Researcher: The target is a DUF1436 domain-containing protein from Hyphomicrobiales: MSRTGILPSRQCADIHRTERFISVEPLSGYSLIAREDDGYVIYLAPDASDAELGRALLDALGRSRFIWPPDEPEFFKAERYMRCYRDWQQDIMSRYGYRTKREAYKSMEWCRAKRSEGRTSIYPHKRDKPEYWTDLPPDRTVVIPETADAAMAGAALRLALDRCE

The starting design is a 72-residue minibinder: MSRKKYNLTSEQMVEVVEELLEELEENLGQAIEIFDEIDEVLESFPGSPGDPHAARLWELYYKAIKIVREEL

The two are predicted to dock like this:
Amino acid sequence: MSRTGILPSRQCADIHRTERFISVEPLSGYSLIAREDDGYVIYLAPDASDAELGRALLDALGRSRFIWPPDEPEFFKAERYMRCYRDWQQDIMSRYGYRTKREAYKSMEWCRAKRSEGRTSIYPHKRDKPEYWTDLPPDRTVVIPETADAAMAGAALRLALDRCE
Amino acid sequence: MSRKKYNLTSEQMVEVVEELLEELEENLGQAIEIFDEIDEVLESFPGSPGDPHAARLWELYYKAIKIVREEL
Repeated sequence: MSRTGILPSRQCADIHRTERFISVEPLSGYSLIAREDDGYVIYLAPDASDAELGRALLDALGRSRFIWPPDEPEFFKAERYMRCYRDWQQDIMSRYGYRTKREAYKSMEWCRAKRSEGRTSIYPHKRDKPEYWTDLPPDRTVVIPETADAAMAGAALRLALDRCE
Repeated sequence: MSRKKYNLTSEQMVEVVEELLEELEENLGQAIEIFDEIDEVLESFPGSPGDPHAARLWELYYKAIKIVREEL
């Protein structure tokens, strides 16, 4: 079989929403995916238009790298993953005035987008505990063509965010 | 790992090394298949940052990557 692995190429992004912000960032990797070292994130107001949301989502997906792990093993170090995550936590707390992680996460919604094989799938989640979410049933996933323009992509993303529990 | 007891002629060494090379190639293929299975398992991981097992899963994955890289 090919030494490039069995997963089809894909682009990924994470989206988080609170009462104070929406953040959209690319995720790179392979089976496990994580933030890039450059910390690229698009921040929007919670009432951002569908077009603004869609432009942010498409931009983040366009920056996502599909990395065959043997080519870049250092990308997959746990310390790097945790550092990138901690940096984002500090950024949102500083930017939006959260004094504790608990305050930032208490009503935070999380969606993950994956673009592969001609479609973009946006997965809403159910918040269970601070910093912890679980899957929702597959019929809650929002699927659009990868050719969707900004307005369609943004409307789909908002629908997925509204489906979070 | 263990070798045959008997001394080998150079012609016999060729035959033995050829068989061992085929076995080595097959084992490398099996290691890659096991890595693919790890990817299939991890693909379903939601990725919640507060998951108590997230750091451990990333550590295990990094170890798997190193093993595959050293074998290739």

Where do they meet?

Modeller: Binder helix 2 lies against target I6, Y30, S31, L32 and W68. The following loop reaches target R112, Y132 and W133, and helix 3 covers a largely nonpolar target patch including L32, P69, F76 and Y81. All structures and outcomes here are computed, with no experiment behind them.

Researcher: Loop residue P46 makes a backbone hydrogen bond to target R112. Does P46Y gain or lose affinity?

Modeller: Neither; predicted affinity is conserved, so proline stays. Tyrosine keeps the bond and adds contact with target D135, apparently to little effect.

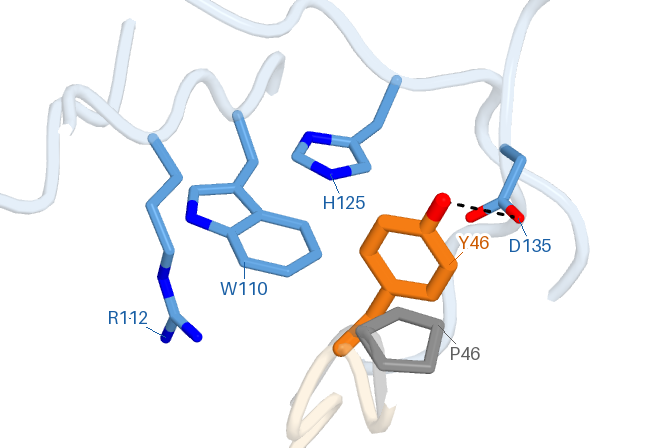
P46Y near target R112 and D135, with the old side chain gray, the new one orange and target residues blue. Here and below, any dashes link polar atoms that lie close in one sampled model; the text counts only contacts that most of the models share.

Researcher: The binder's terminal L72 rests against target R3. Does L72W weaken or strengthen the grip?

Modeller: The modelled grip is essentially unchanged, and leucine stays. Tryptophan meets the same arginine, so its extra surface seems to find no new partner.

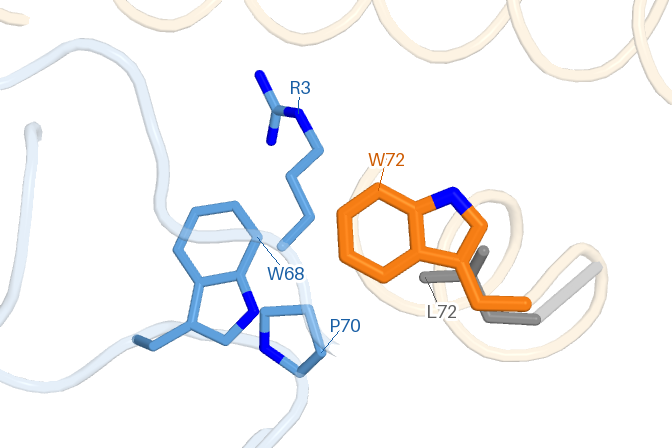
L72W beside target R3, W68 and P70.

Researcher: E43 in helix 2 forms a salt bridge with target R10. What would you expect from E43S?

Modeller: Expect roughly unchanged binding, so the start remains the running best. Serine only grazes target L7, S31 and K114, suggesting that the salt bridge contributes little.

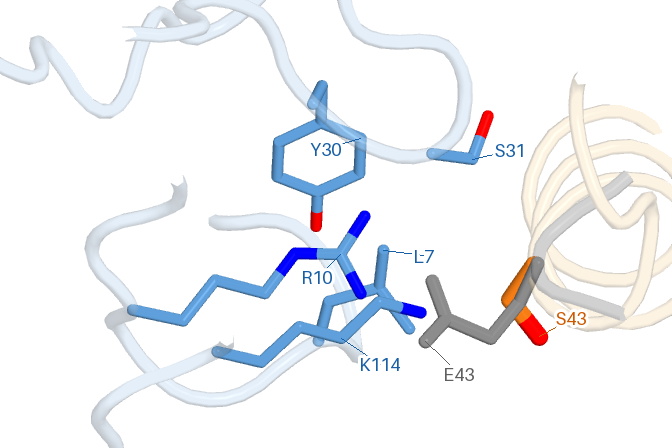
E43S with target L7, R10, S31 and K114.

Researcher: D39 in helix 2 lies against target Y30 and S31, hydrogen bonding to the serine. What does D39N do to affinity?

Modeller: It raises predicted affinity greatly and becomes the running best. Asparagine keeps those contacts. Elsewhere, binder F45 meets target L32 and binder R69 bonds to the target's P70 backbone, while binder P49 leaves target W133. A neutral amide probably preserves the hydrogen bond without the cost of partly burying a charge.

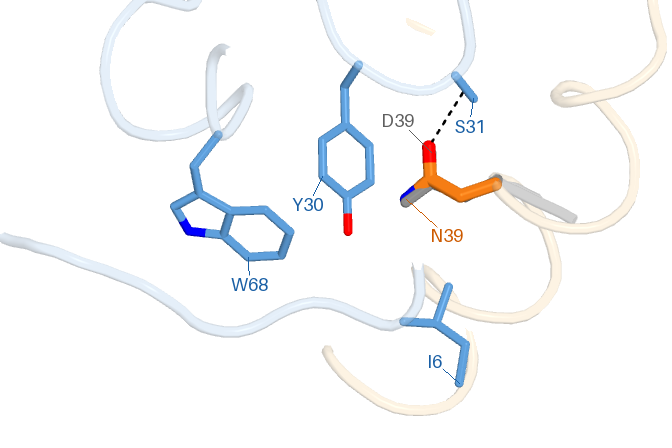
D39N among target I6, Y30, S31 and W68.

Researcher: W58 in helix 3 contacts target L32, I33, A34, F76, A78 and Y81. Does W58F gain or lose affinity?

Modeller: It gains predicted affinity and is carried forward. Phenylalanine keeps all those partners except I33, while binder S48, P52 and A54 pick up target W110, Y132 and Y81, respectively. The smaller ring may let the neighbouring loop and helix settle closer.

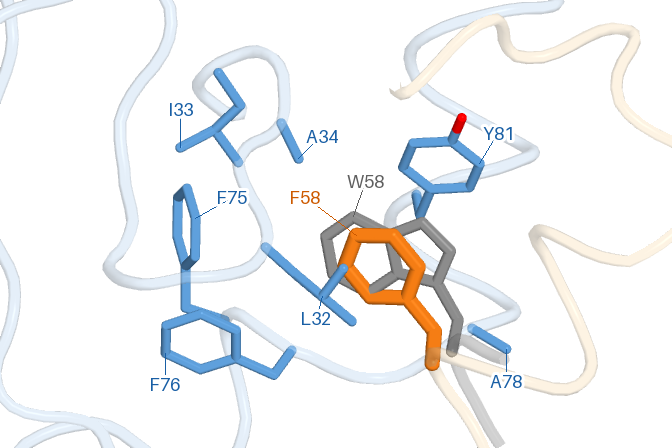
W58F among target L32, I33, A34, F76, A78 and Y81.

Researcher: R69 in helix 3 bonds to the target's P70 backbone and touches its P73. How does R69Y affect the grip?

Modeller: It weakens the modelled grip, so arginine stays. Tyrosine lies against target W68 and P70 without the bond. Binder F35, I65 and L72 lose contact with target W68, P73 and P70, respectively, suggesting that the ring displaces its neighbours.

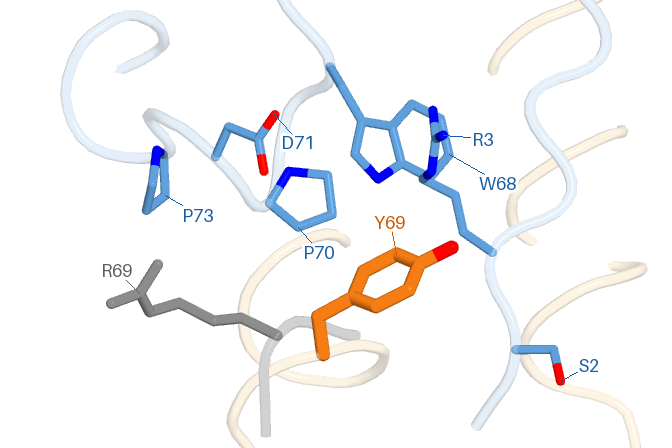
R69Y near target W68, P70 and P73.

Researcher: V68 in helix 3 just brushes target P70. What should I expect from V68I?

Modeller: Expect much weaker binding; valine stays. Isoleucine makes the same marginal contact, so the contacts do not explain the drop.

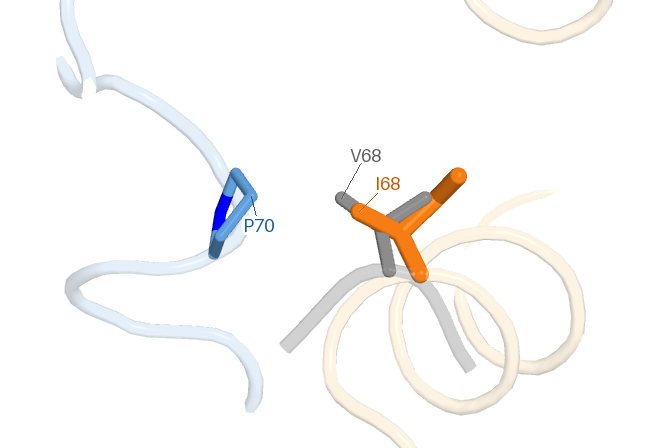
V68I beside target P70.

Researcher: E40 in helix 2 leans on target I6. Tell me what E40R does to affinity.

Modeller: It raises computed affinity and joins D39N/W58F in the running best. Arginine also touches target I6, with no new salt bridge. The charge reversal might help, but the contacts leave the cause open.

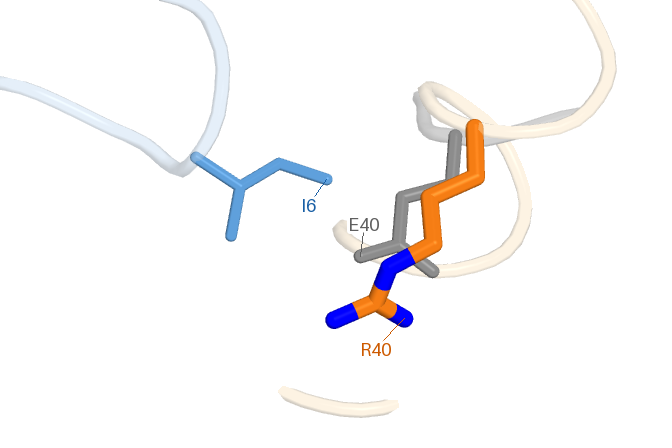
E40R beside target I6.

Researcher: Binder F58 sits among target L32, A34, F76, A78 and Y81. Is affinity gained or lost with F58L?

Modeller: The design loses predicted affinity, so phenylalanine stays. Leucine no longer reaches target A34 or F76. Binder P49 and A55 lose target W110 and M82, although binder D36 gains a salt bridge to target R3 and binder V68 settles against target P70. Leucine probably underfills a site where phenylalanine fits better than the bulkier tryptophan.

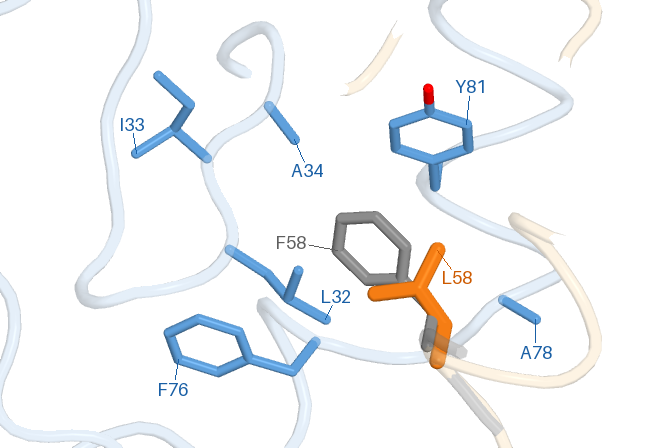
F58L among target L32, A34, F76, A78 and Y81.

Researcher: In the running best, E43 rests on target L7. Does E43A loosen or tighten the grip?

Modeller: Neither, in the prediction, and glutamate stays. Alanine only skims target L7 and S31. As with serine, the long acidic side chain appears dispensable.

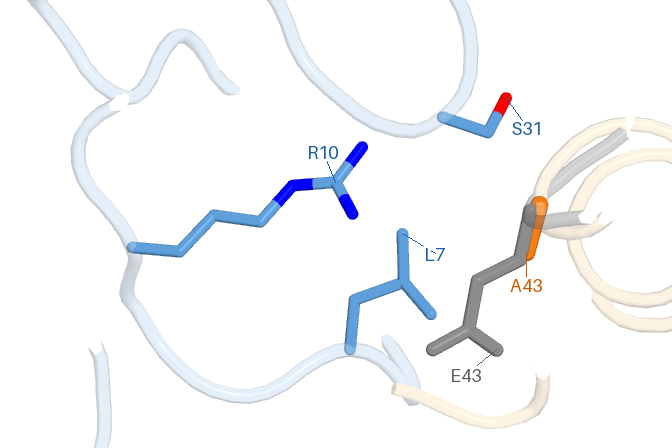
E43A near target L7, R10 and S31.

Researcher: M1, at the binder's N terminus, grazes target P8 and E117. What would you expect with M1I?

Modeller: Expect about the same binding, so methionine stays. Isoleucine finds no lasting partner on the target, and this end is probably peripheral to the interface.

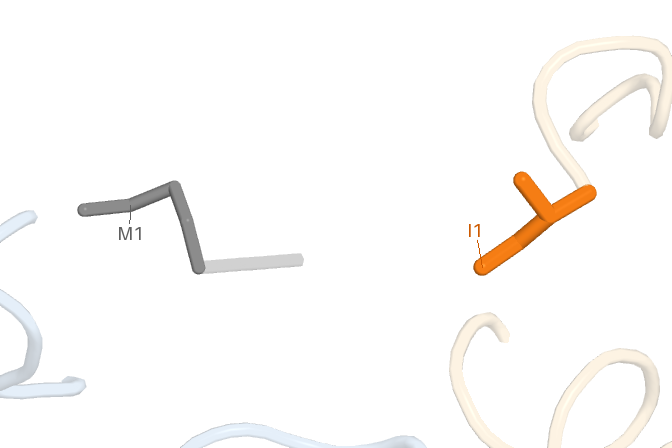
M1I, with the old binder laid onto the new pose and no target residue close enough to draw.

Researcher: Binder R69 still bonds to the backbone of target P70. What does R69P do to affinity?

Modeller: It lowers predicted affinity and is not kept. Proline makes no persistent target contact, and binder K66 and L72 lose target P73 and P70. Lacking a backbone NH, proline may distort the end of helix 3.

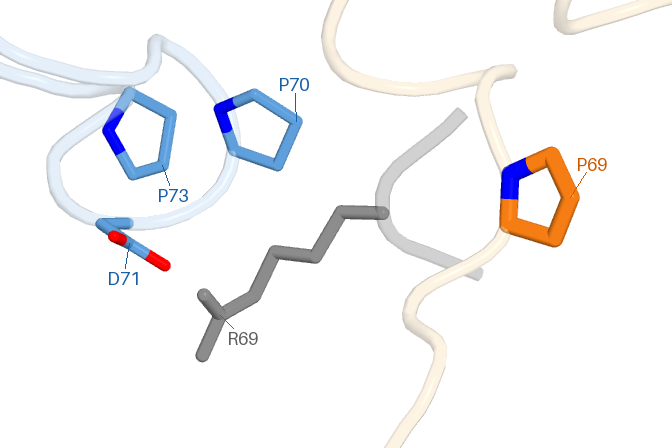
R69P near target P70, D71 and P73.

Researcher: Binder V68 still only brushes target P70. With E40R now present, does V68I gain or lose affinity?

Modeller: It again loses a great deal of predicted affinity, and valine stays. Isoleucine still only brushes that proline, but binder S48 loses target Y132 and its bond to the target's W133 backbone, and binder K66 loses target P73. The added bulk might shift the binder's helices, though the local contact does not show why.

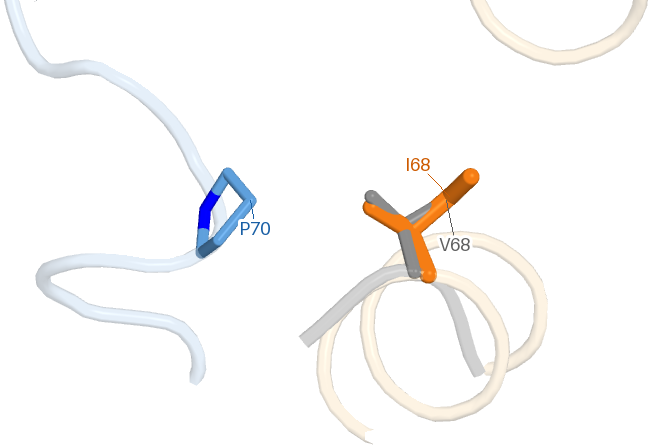
V68I next to target P70.

Researcher: F35 in helix 2 lies against target W68 and P69. Does F35W weaken or strengthen the grip?

Modeller: It greatly weakens the modelled grip, so phenylalanine stays. Tryptophan keeps both partners, but binder S48 loses target Y132 and trades its bond to target W133 for simple packing, and binder K66 leaves target P73. Binder R3 and P49 newly touch target P8 and H16. The larger ring may push the whole binder into a poorer position.

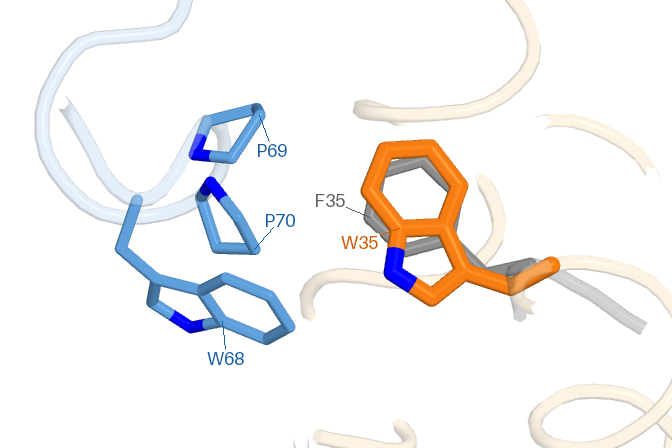
F35W with target W68, P69 and P70.

Researcher: Y62 in helix 3 touches target P73, E74 and K77, hydrogen bonding to the glutamate. What do you expect from Y62F?

Modeller: Expect little change in binding; tyrosine stays. Phenylalanine keeps the packing without the bond, so the hydroxyl seems to add little.

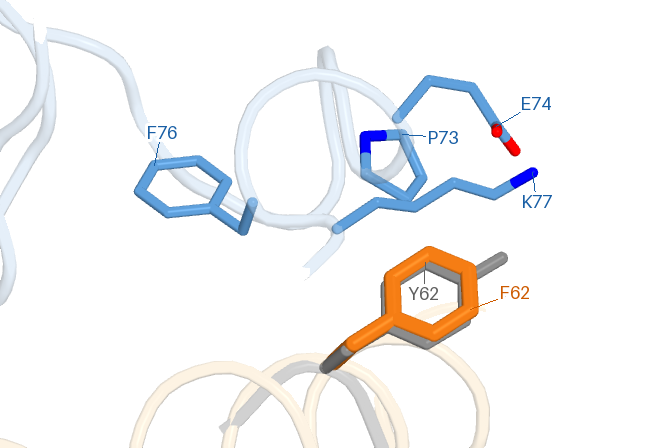
Y62F beside target P73, E74 and K77.

Researcher: Returning to binder R69 and its bond to target P70, what does R69V do to affinity?

Modeller: It leaves computed affinity about the same, and arginine stays. Valine rests against target P70, while binder K66 loses target P73. The bond thus looks replaceable, and the losses with tyrosine and proline more likely reflect ring bulk and backbone distortion.

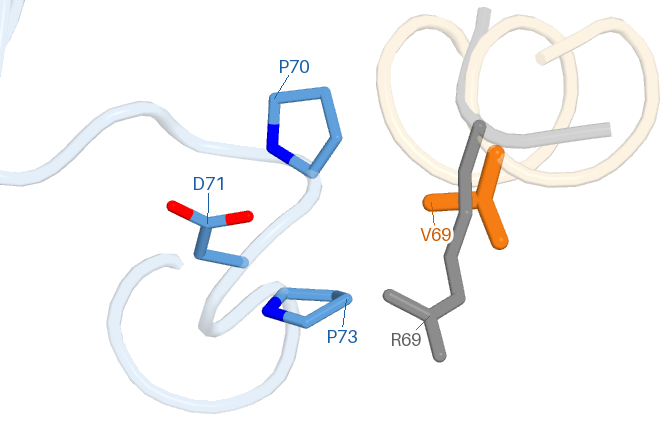
R69V near target P70, D71 and P73.

Researcher: Binder N39 contacts target Y30 and S31, hydrogen bonding to the serine. Does N39L gain or lose affinity?

Modeller: It loses predicted affinity heavily, so asparagine stays. Leucine touches target I6, Y30 and W68, with only a backbone hydrogen bond to target S31. Binder Y61 switches its bond to that serine's backbone and loses target P69, while binder F35 gains target P70. A nonpolar side chain probably disrupts the polar network around the serine.

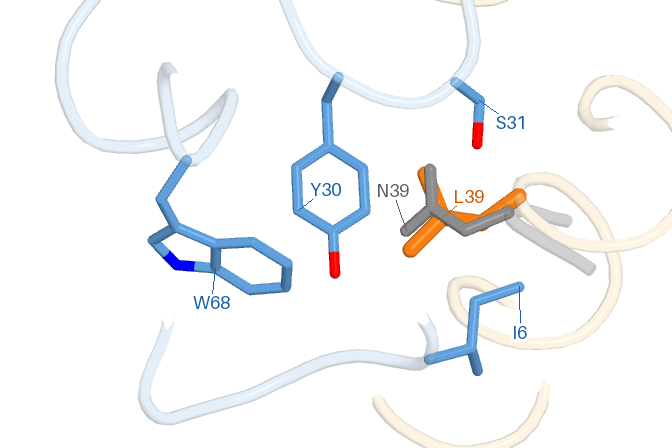
N39L among target I6, Y30, S31 and W68.

Researcher: Which design is best overall?

Modeller: D39N/E40R/W58F, which has a confidently modelled interface and is predicted to bind far better than the start: MSRKKYNLTSEQMVEVVEELLEELEENLGQAIEIFDEINRVLESFPGSPGDPHAARLFELYYKAIKIVREEL

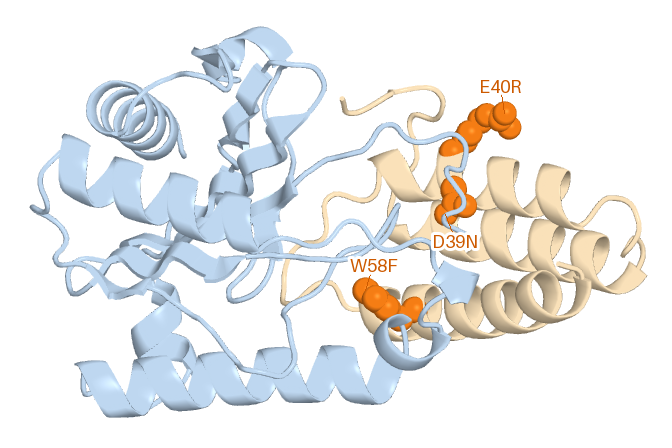
The whole final complex, with the target pale blue, the binder pale orange and the D39N/E40R/W58F side chains as orange spheres.

Researcher: What does this target want from a binder?

Modeller: The predictions favor a neutral hydrogen-bonding side chain at binder position 39, facing target S31, with asparagine well ahead of aspartate or leucine. They favor phenylalanine at 58, against target L32, F76 and Y81, and at 35, against target W68 and P69. Arginine is preferred to glutamate at 40, for unclear reasons.

Binder Y61 and I65 also cover the nonpolar patch, and the binder's loop bonds to target R112 and W133, though no mutation isolates the worth of those contacts. Binder positions 1, 43, 46, 62 and 72 tolerate the substitutions described, and 69 accepts valine. The predictions argue against tryptophan at 35, isoleucine at 68, tyrosine or proline at 69, and replacing phenylalanine at 58 with either the larger tryptophan or the smaller leucine.